Designing a nanobody against a DUF1257 protein

The target was a DUF1257 domain-containing protein from Cyanophyceae.

Target sequence: MSHFQTLRSKLTDIELLKTCLRELGITVQTNTEVRGAGCQRIQADVVAVLEGGYDIGWSRNPNGSLDLVADLWGVASKHNIAELMSSINQKYMLNKTLTAIQQPGLQHARVQVMMQS

Starting nanobody, numbered sequentially along the chain: QVQLVESGGGLVQAGGSLRLSCAASRRTFRAILLAWFRQAPGKEREFVAKIRRRDGSTTYGDSVKGRFTISRDNAEYLVYLQMDSLKPEDTAVYYCAAILVYPGPLFDEIEDYWGQGTQVTVSS

Predicted starting complex, target first:
Amino acid sequence: MSHFQTLRSKLTDIELLKTCLRELGITVQTNTEVRGAGCQRIQADVVAVLEGGYDIGWSRNPNGSLDLVADLWGVASKHNIAELMSSINQKYMLNKTLTAIQQPGLQHARVQVMMQS
Amino acid sequence: QVQLVESGGGLVQAGGSLRLSCAASRRTFRAILLAWFRQAPGKEREFVAKIRRRDGSTTYGDSVKGRFTISRDNAEYLVYLQMDSLKPEDTAVYYCAAILVYPGPLFDEIEDYWGQGTQVTVSS
Repeated sequence: MSHFQTLRSKLTDIELLKTCLRELGITVQTNTEVRGAGCQRIQADVVAVLEGGYDIGWSRNPNGSLDLVADLWGVASKHNIAELMSSINQKYMLNKTLTAIQQPGLQHARVQVMMQS
Repeated sequence: QVQLVESGGGLVQAGGSLRLSCAASRRTFRAILLAWFRQAPGKEREFVAKIRRRDGSTTYGDSVKGRFTISRDNAEYLVYLQMDSLKPEDTAVYYCAAILVYPGPLFDEIEDYWGQGTQVTVSS
């Protein structure tokens, strides 16, 4: 596999992204390298460490958004990229909603219900 | 509906040449990356060549660099793999593949497509 692609995203909350990855059972590393084909490596702020020797990373842009960085062919050769990204998106949206409702007075009731699903 | 169909495989003598073709749908041909992979019996799938839509830049696996050339025909939605100076170790099923990226709600959607493969056999 030859090299890394950088894709834009609308994600802005890097801590929420880390939480989402961990809840999906994905090993998270920070401020480290994304594995690509052969010995190729590229730096990222957050790395989802995947089985099979290829990772997905995210790096913050100057505008505050997060770019996705990965050897897309490497990841696709070992994983269903569409399902993986859909899972991350769904978890991010859910946790973003949970964060918004964690105001005093409501958070225990809402969090308890969401955590059981 | 089939998105990628390979053709052009067959039996060829070592030192010979062969050109593989991959017919793509219009949508799949717009992929950001079009590539060839191969898989020999009992081995993992190996990257062969890729071509980027944006600037036409090409990348090759180390084992085929200098012998294989990837190219595309935008009018006919075809991707080619010209294989020269063939060796018995090039014997494999060759797959055409594509990665599409398009806008999604939080990040770009990524889809990958694979053809059924075409057999190339290089005799010594």

All structures and binding outcomes here were computed, not measured.

The first mutant carried A35I in CDR1, and the prediction marked it as affinity-enhancing. Alanine already rested against W73, on a target helix, and isoleucine kept that partner, probably covering more of the ring with its larger side chain. Elsewhere, the binder's L33 lost touch with W73, while its R52 gained a hydrogen bond to the backbone of target F4. This mutant became the template, the best design so far and the base for further substitutions.

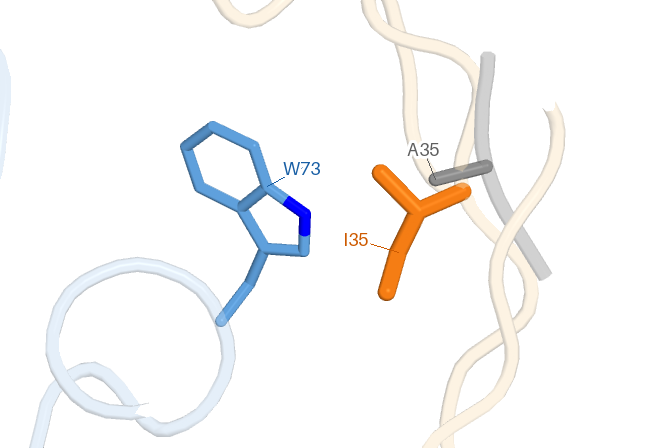
A35I beside target W73, with the old side chain in gray, the new one in orange and the target in blue. These views use one predicted model apiece and draw its polar contacts as dashes; the text goes by what most predictions agree on, which may be fewer bonds.

Modelling I110E, in CDR3, suggested far poorer binding. Isoleucine had lain against target L7 and I81, and the mutant could not be placed reliably on the target. A likely reason was the cost of burying a charged glutamate between two hydrophobic side chains. The template kept I110.

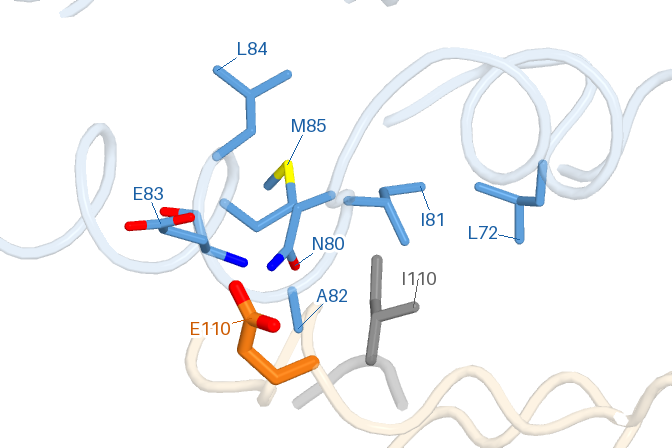
I110E laid onto the template's pose, with target residues including L72, I81 and M85.

Next came G104F in CDR3, and the computed verdict was strongly detrimental. Glycine had only grazed target K10, yet with phenylalanine no dependable binding arrangement emerged. So light a contact did not explain the loss, although the loop may have needed glycine's small size or backbone freedom. Glycine stayed.

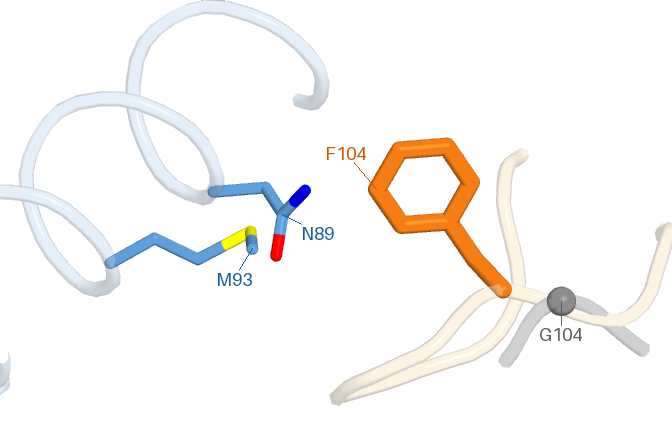
G104F with target N89 and M93.

Owing to T59S in CDR2, the complex was predicted to weaken. Threonine had sat against H3, near the target's N terminus, whereas serine hardly reached it. Both side chains carry a hydroxyl, so threonine's extra methyl group probably supplied the useful packing. The substitution was dropped.

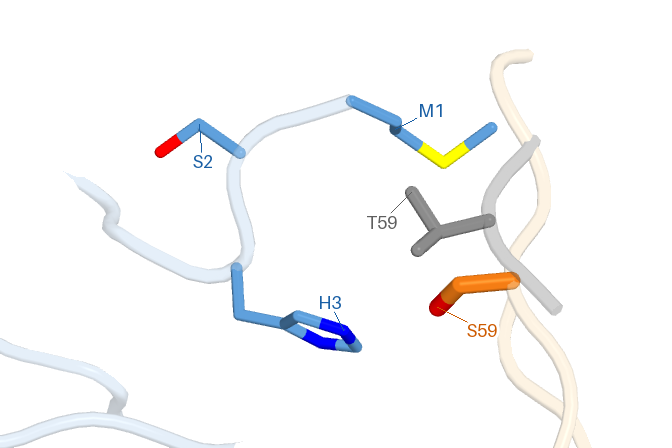
T59S with target M1, S2 and H3.

For I32M + F107H, binding was expected to be far weaker than the template's. In CDR1, I32 had brushed target Q5, L7 and L72, while F107 in CDR3 had leaned on target N89. The mutant had no trustworthy placement. A more polar histidine may have suited that surface poorly, but the two substitutions could not be judged separately, and neither was kept.

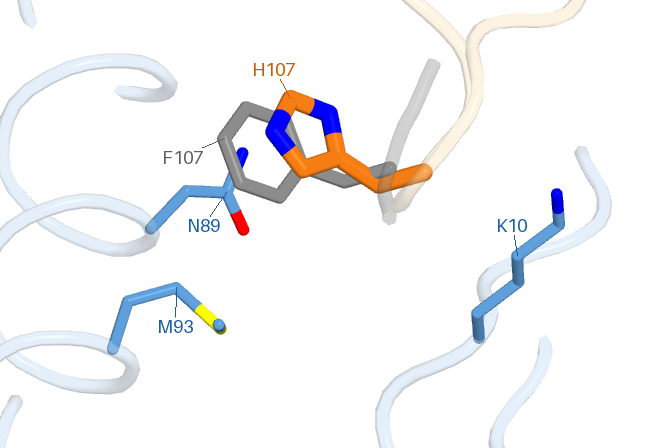
F107H with target K10, N89 and M93.

The prediction for I35F + L106V was sharply affinity-reducing. I35 had contacted target W73, and L106 in CDR3 had touched target M93 while forming a backbone-to-backbone hydrogen bond with target K10. How the mutant would sit was uncertain. Phenylalanine may have crowded the tryptophan, or the shorter valine may have lost reach, or both. The template was unchanged.

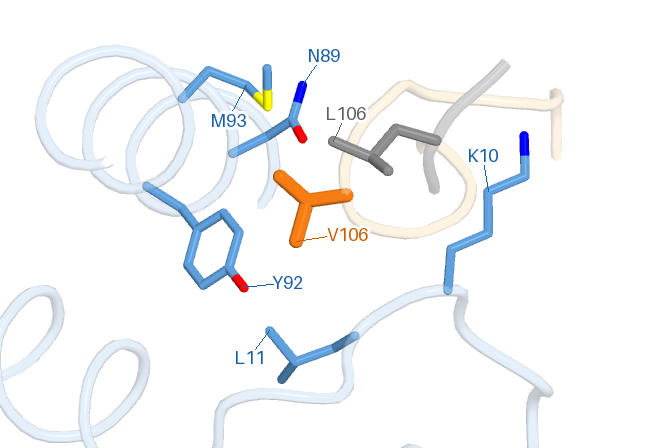
L106V with target K10, L11, N89, Y92 and M93.

Modelling I32Y + L106Y suggested far better binding. Y32 settled against target Q5, L7 and L72, which isoleucine had only skimmed. Y106 kept the backbone bond to target K10, added one to L11, and extended its packing from M93 to L11, Y92 and K96. The larger rings seemed to fill space that had been left open, though this mutant could not apportion the credit.

Around them, binder R45 met target W73, binder I110 met target M85, and binder E109 formed a hydrogen bond to target N89. The binder's R52 lost its bond to target F4, and its W114 left target W73. Both tyrosines joined I35 in the template.

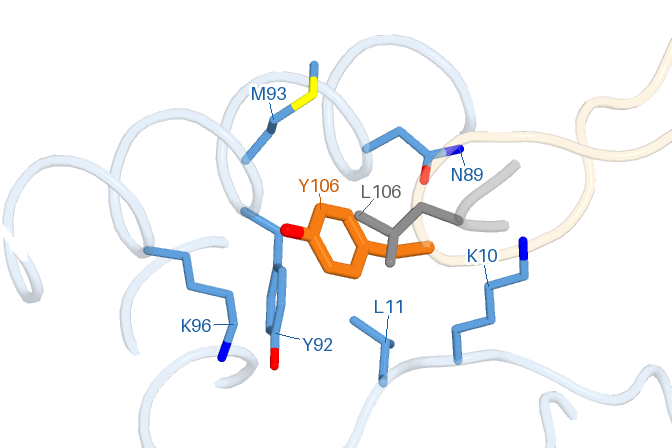
L106Y with target K10, L11, N89, Y92, M93 and K96.

On I99S, in CDR3, the computed verdict was severely detrimental. Isoleucine had made a hydrophobic contact with target L72, and the serine mutant yielded no reliable complex. A short, polar side chain probably left that leucine poorly covered, so I99 remained.

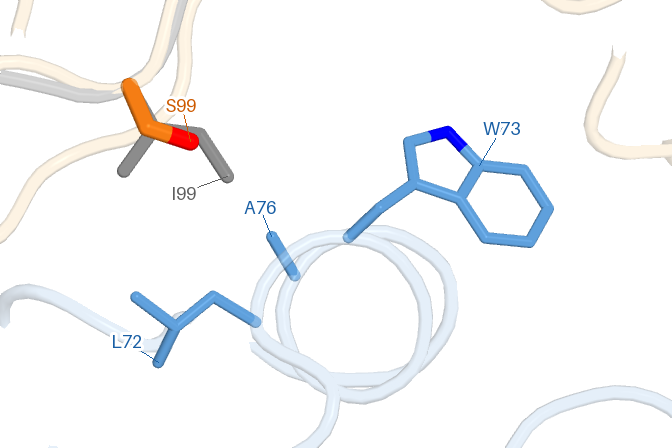
I99S laid onto the template's pose, with target L72, W73 and A76.

With S57K in CDR2, the complex was predicted to hold about as well as before. Neither serine nor lysine made lasting contact with the target, which probably explained the tolerance. Binder F107 picked up target L17 and W58, and binder Y106 lost its backbone bond to target L11, with no clear net effect. The lysine was not carried forward.

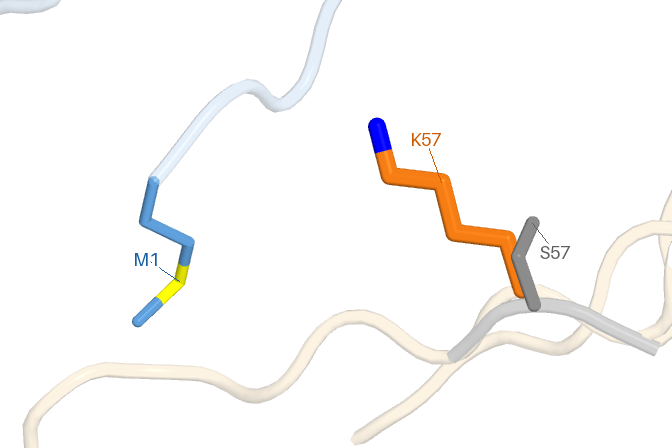
S57K with target M1.

For L33S, in CDR1, expected binding was far weaker than the template's. Leucine's packing against target Q5 gave way to a serine hydrogen bond with target W73. Binder A97 and I99 also gained contact with W73, and binder F107 with target L17. However, binder Y32 lost target L72, and binder R45 lost both its W73 contact and its bond to the backbone of target S77. Leucine may have braced this region in a way the new contacts could not replace, and it was retained.

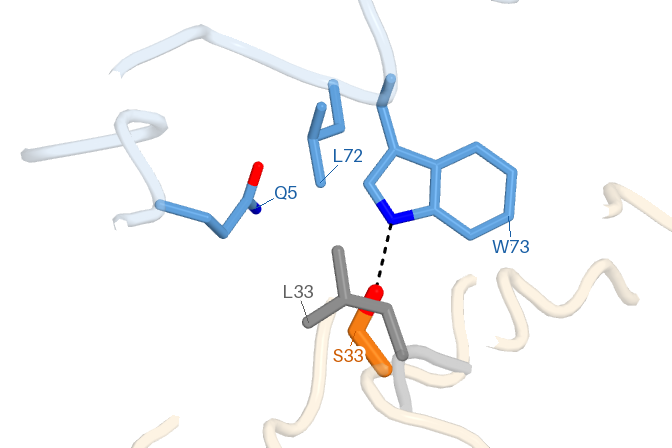
L33S with target Q5, L72 and W73.

I35W was predicted to be strongly affinity-reducing. The new tryptophan lay against target W73, as isoleucine had, so the contacts alone did not account for the drop. A size limit was plausible, since isoleucine had beaten alanine and the mutant containing phenylalanine here had also fared badly. I35 stayed.

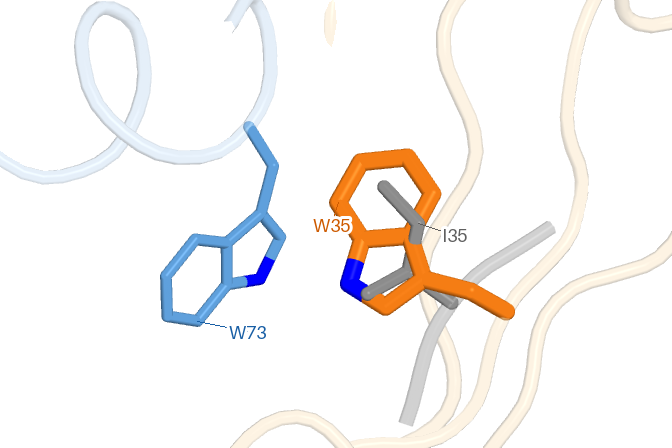
I35W with target W73.

Modelling Y106L + E109T, both in CDR3, suggested poorer binding. Leucine kept much of the tyrosine's patch and touched target N89, but lost target K96 and the backbone bond to L11. Threonine gave up glutamate's hydrogen bond to N89 and found no stable partner. Binder R45 and I110 lost target W73 and M85 respectively, while binder I99 and D112 gained target W73 and A76. Either shortened side chain could have been responsible, and neither was adopted.

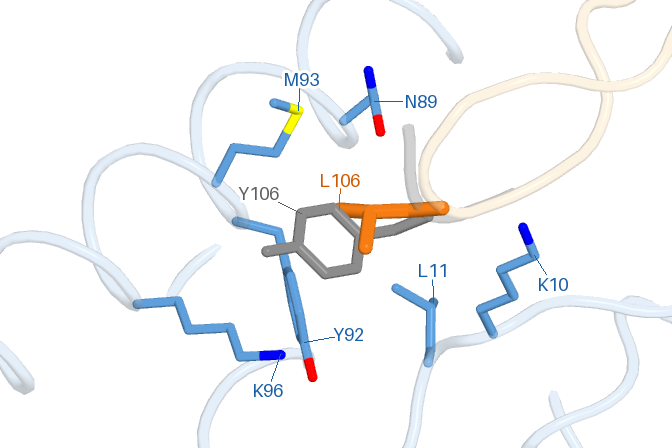
Y106L with target K10, L11, N89, Y92, M93 and K96.

For T58I in CDR2, the computed verdict was inconsequential. Neither residue engaged the target consistently, so trading a hydroxyl for more hydrocarbon apparently had little to act on. The template kept threonine.

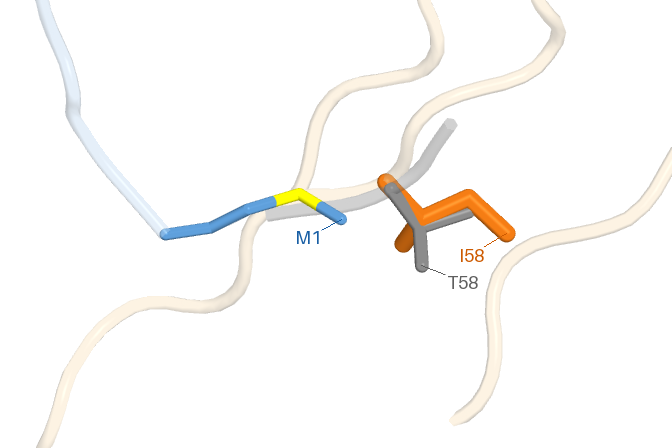
T58I with target M1.

Owing to G104R, the modelled complex weakened. Arginine made only glancing contact with target K10, as glycine had, while binder E109 lost its bond to target N89 and binder I110 slipped off target M85. Together with the phenylalanine result, this suggested that a large side chain here disturbed the shape of CDR3. Glycine was kept again.

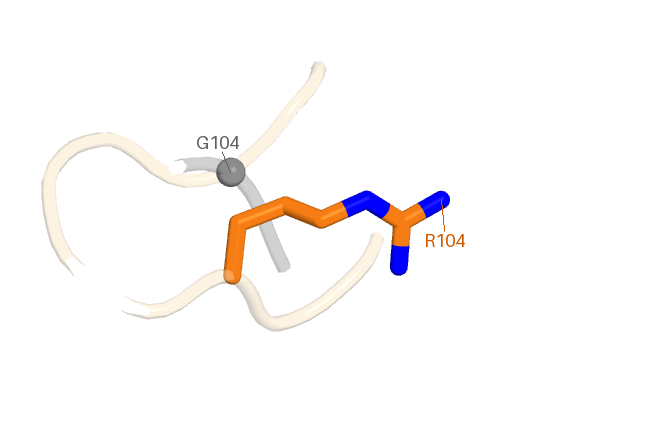
G104R, with no target residue close enough to be drawn.

For Y106M, binding was expected to be far weaker than the template's. Methionine preserved the backbone bond to target K10, lay against K10, L11, Y92 and M93, and bonded to target N89 through its own backbone. Binder D112 also gained target A76. Gone were the contact with target K96 and the backbone bond to L11. This single substitution supported a role for the tyrosine itself, whose broad, rigid ring probably fitted better than a flexible chain. Y106 remained.

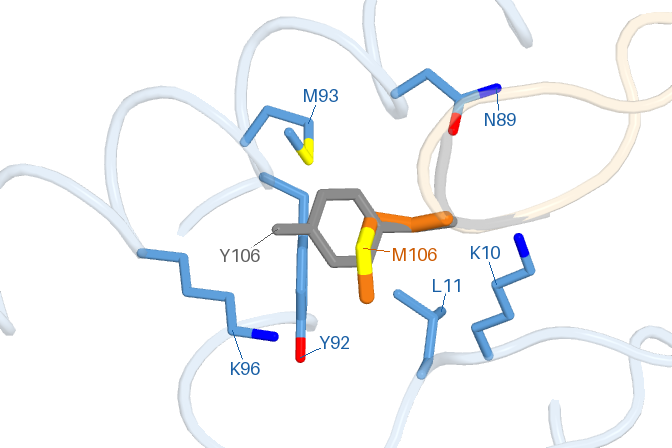
Y106M with target K10, L11, N89, Y92, M93 and K96.

The prediction marked F107L as affinity-enhancing. Phenylalanine had contacted target S9, L11, M85, I88 and N89. Leucine nestled among target L11, W58 and I88, and its backbone formed a hydrogen bond to N89. Binder Y106 gained packing against target K10 but lost its backbone bond to L11, so that bond appeared dispensable, and binder W114 returned to target W73. A smaller but still hydrophobic side chain may have let the loop seat more comfortably. L107 entered the template.

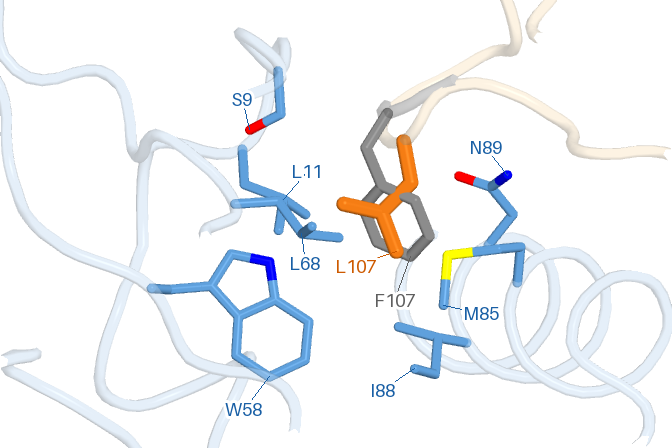
F107L with target S9, L11, W58, L68, M85, I88 and N89.

On L33F, the computed verdict was detrimental. Phenylalanine maintained leucine's contact with target Q5, but the neighbouring binder residue Y32 lost target L72, just as it had with serine at position 33. Leucine's shape may therefore have helped to position the tyrosine. The substitution was discarded.

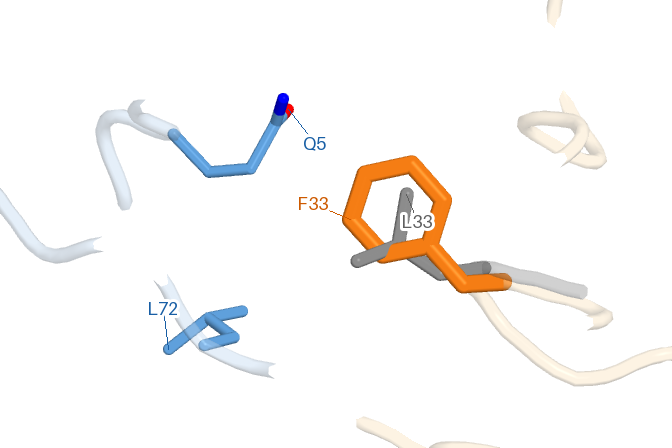
L33F with target Q5 and L72.

The best design overall carried I32Y + A35I + L106Y + F107L. It was predicted to bind far better than the starting nanobody, and its interface was modelled with confidence.

Final sequence: QVQLVESGGGLVQAGGSLRLSCAASRRTFRAYLLIWFRQAPGKEREFVAKIRRRDGSTTYGDSVKGRFTISRDNAEYLVYLQMDSLKPEDTAVYYCAAILVYPGPYLDEIEDYWGQGTQVTVSS

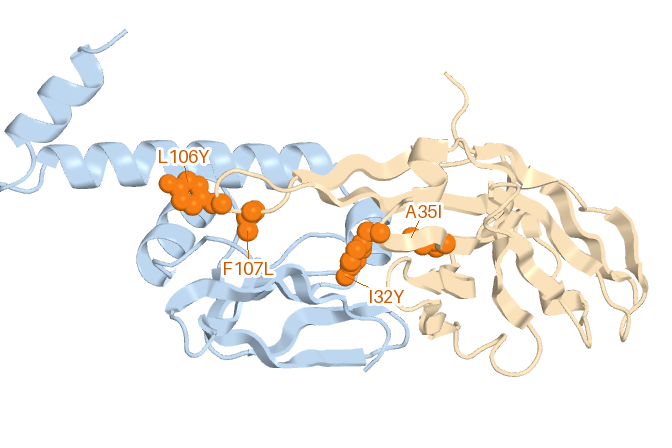
The whole final complex, with the target in pale blue, the binder in pale orange and the side chains that differ from the start as orange spheres.

Against this target, the predictions favored closely fitted hydrophobic and aromatic side chains. In CDR3, that meant tyrosine at 106 across target L11, Y92, M93 and K96, with its backbone bonded to K10, and leucine at 107 among target L11, W58 and I88. Isoleucines at 99 and 110 covered target L72 and the I81 and M85 patch respectively. In CDR1, the preferred residues were isoleucine at 35 against target W73, leucine at 33 against target Q5, and tyrosine at 32 over target Q5, L7 and L72, although that tyrosine was never tested alone.

Around this core, the binder's framework residues F37, R45, F47 and W114 surrounded target W73, and its T59 rested on target S2 and H3. Binder E44 formed a salt bridge with target K78 and binder E109 a hydrogen bond with target N89, though neither contribution was isolated. The substitutions at binder positions 57 and 58 made little difference. The predictions argued against a charge at 110, serine at 33, 59 or 99, aromatic bulk at 33 or 35, methionine in place of Y106, and large side chains in place of G104.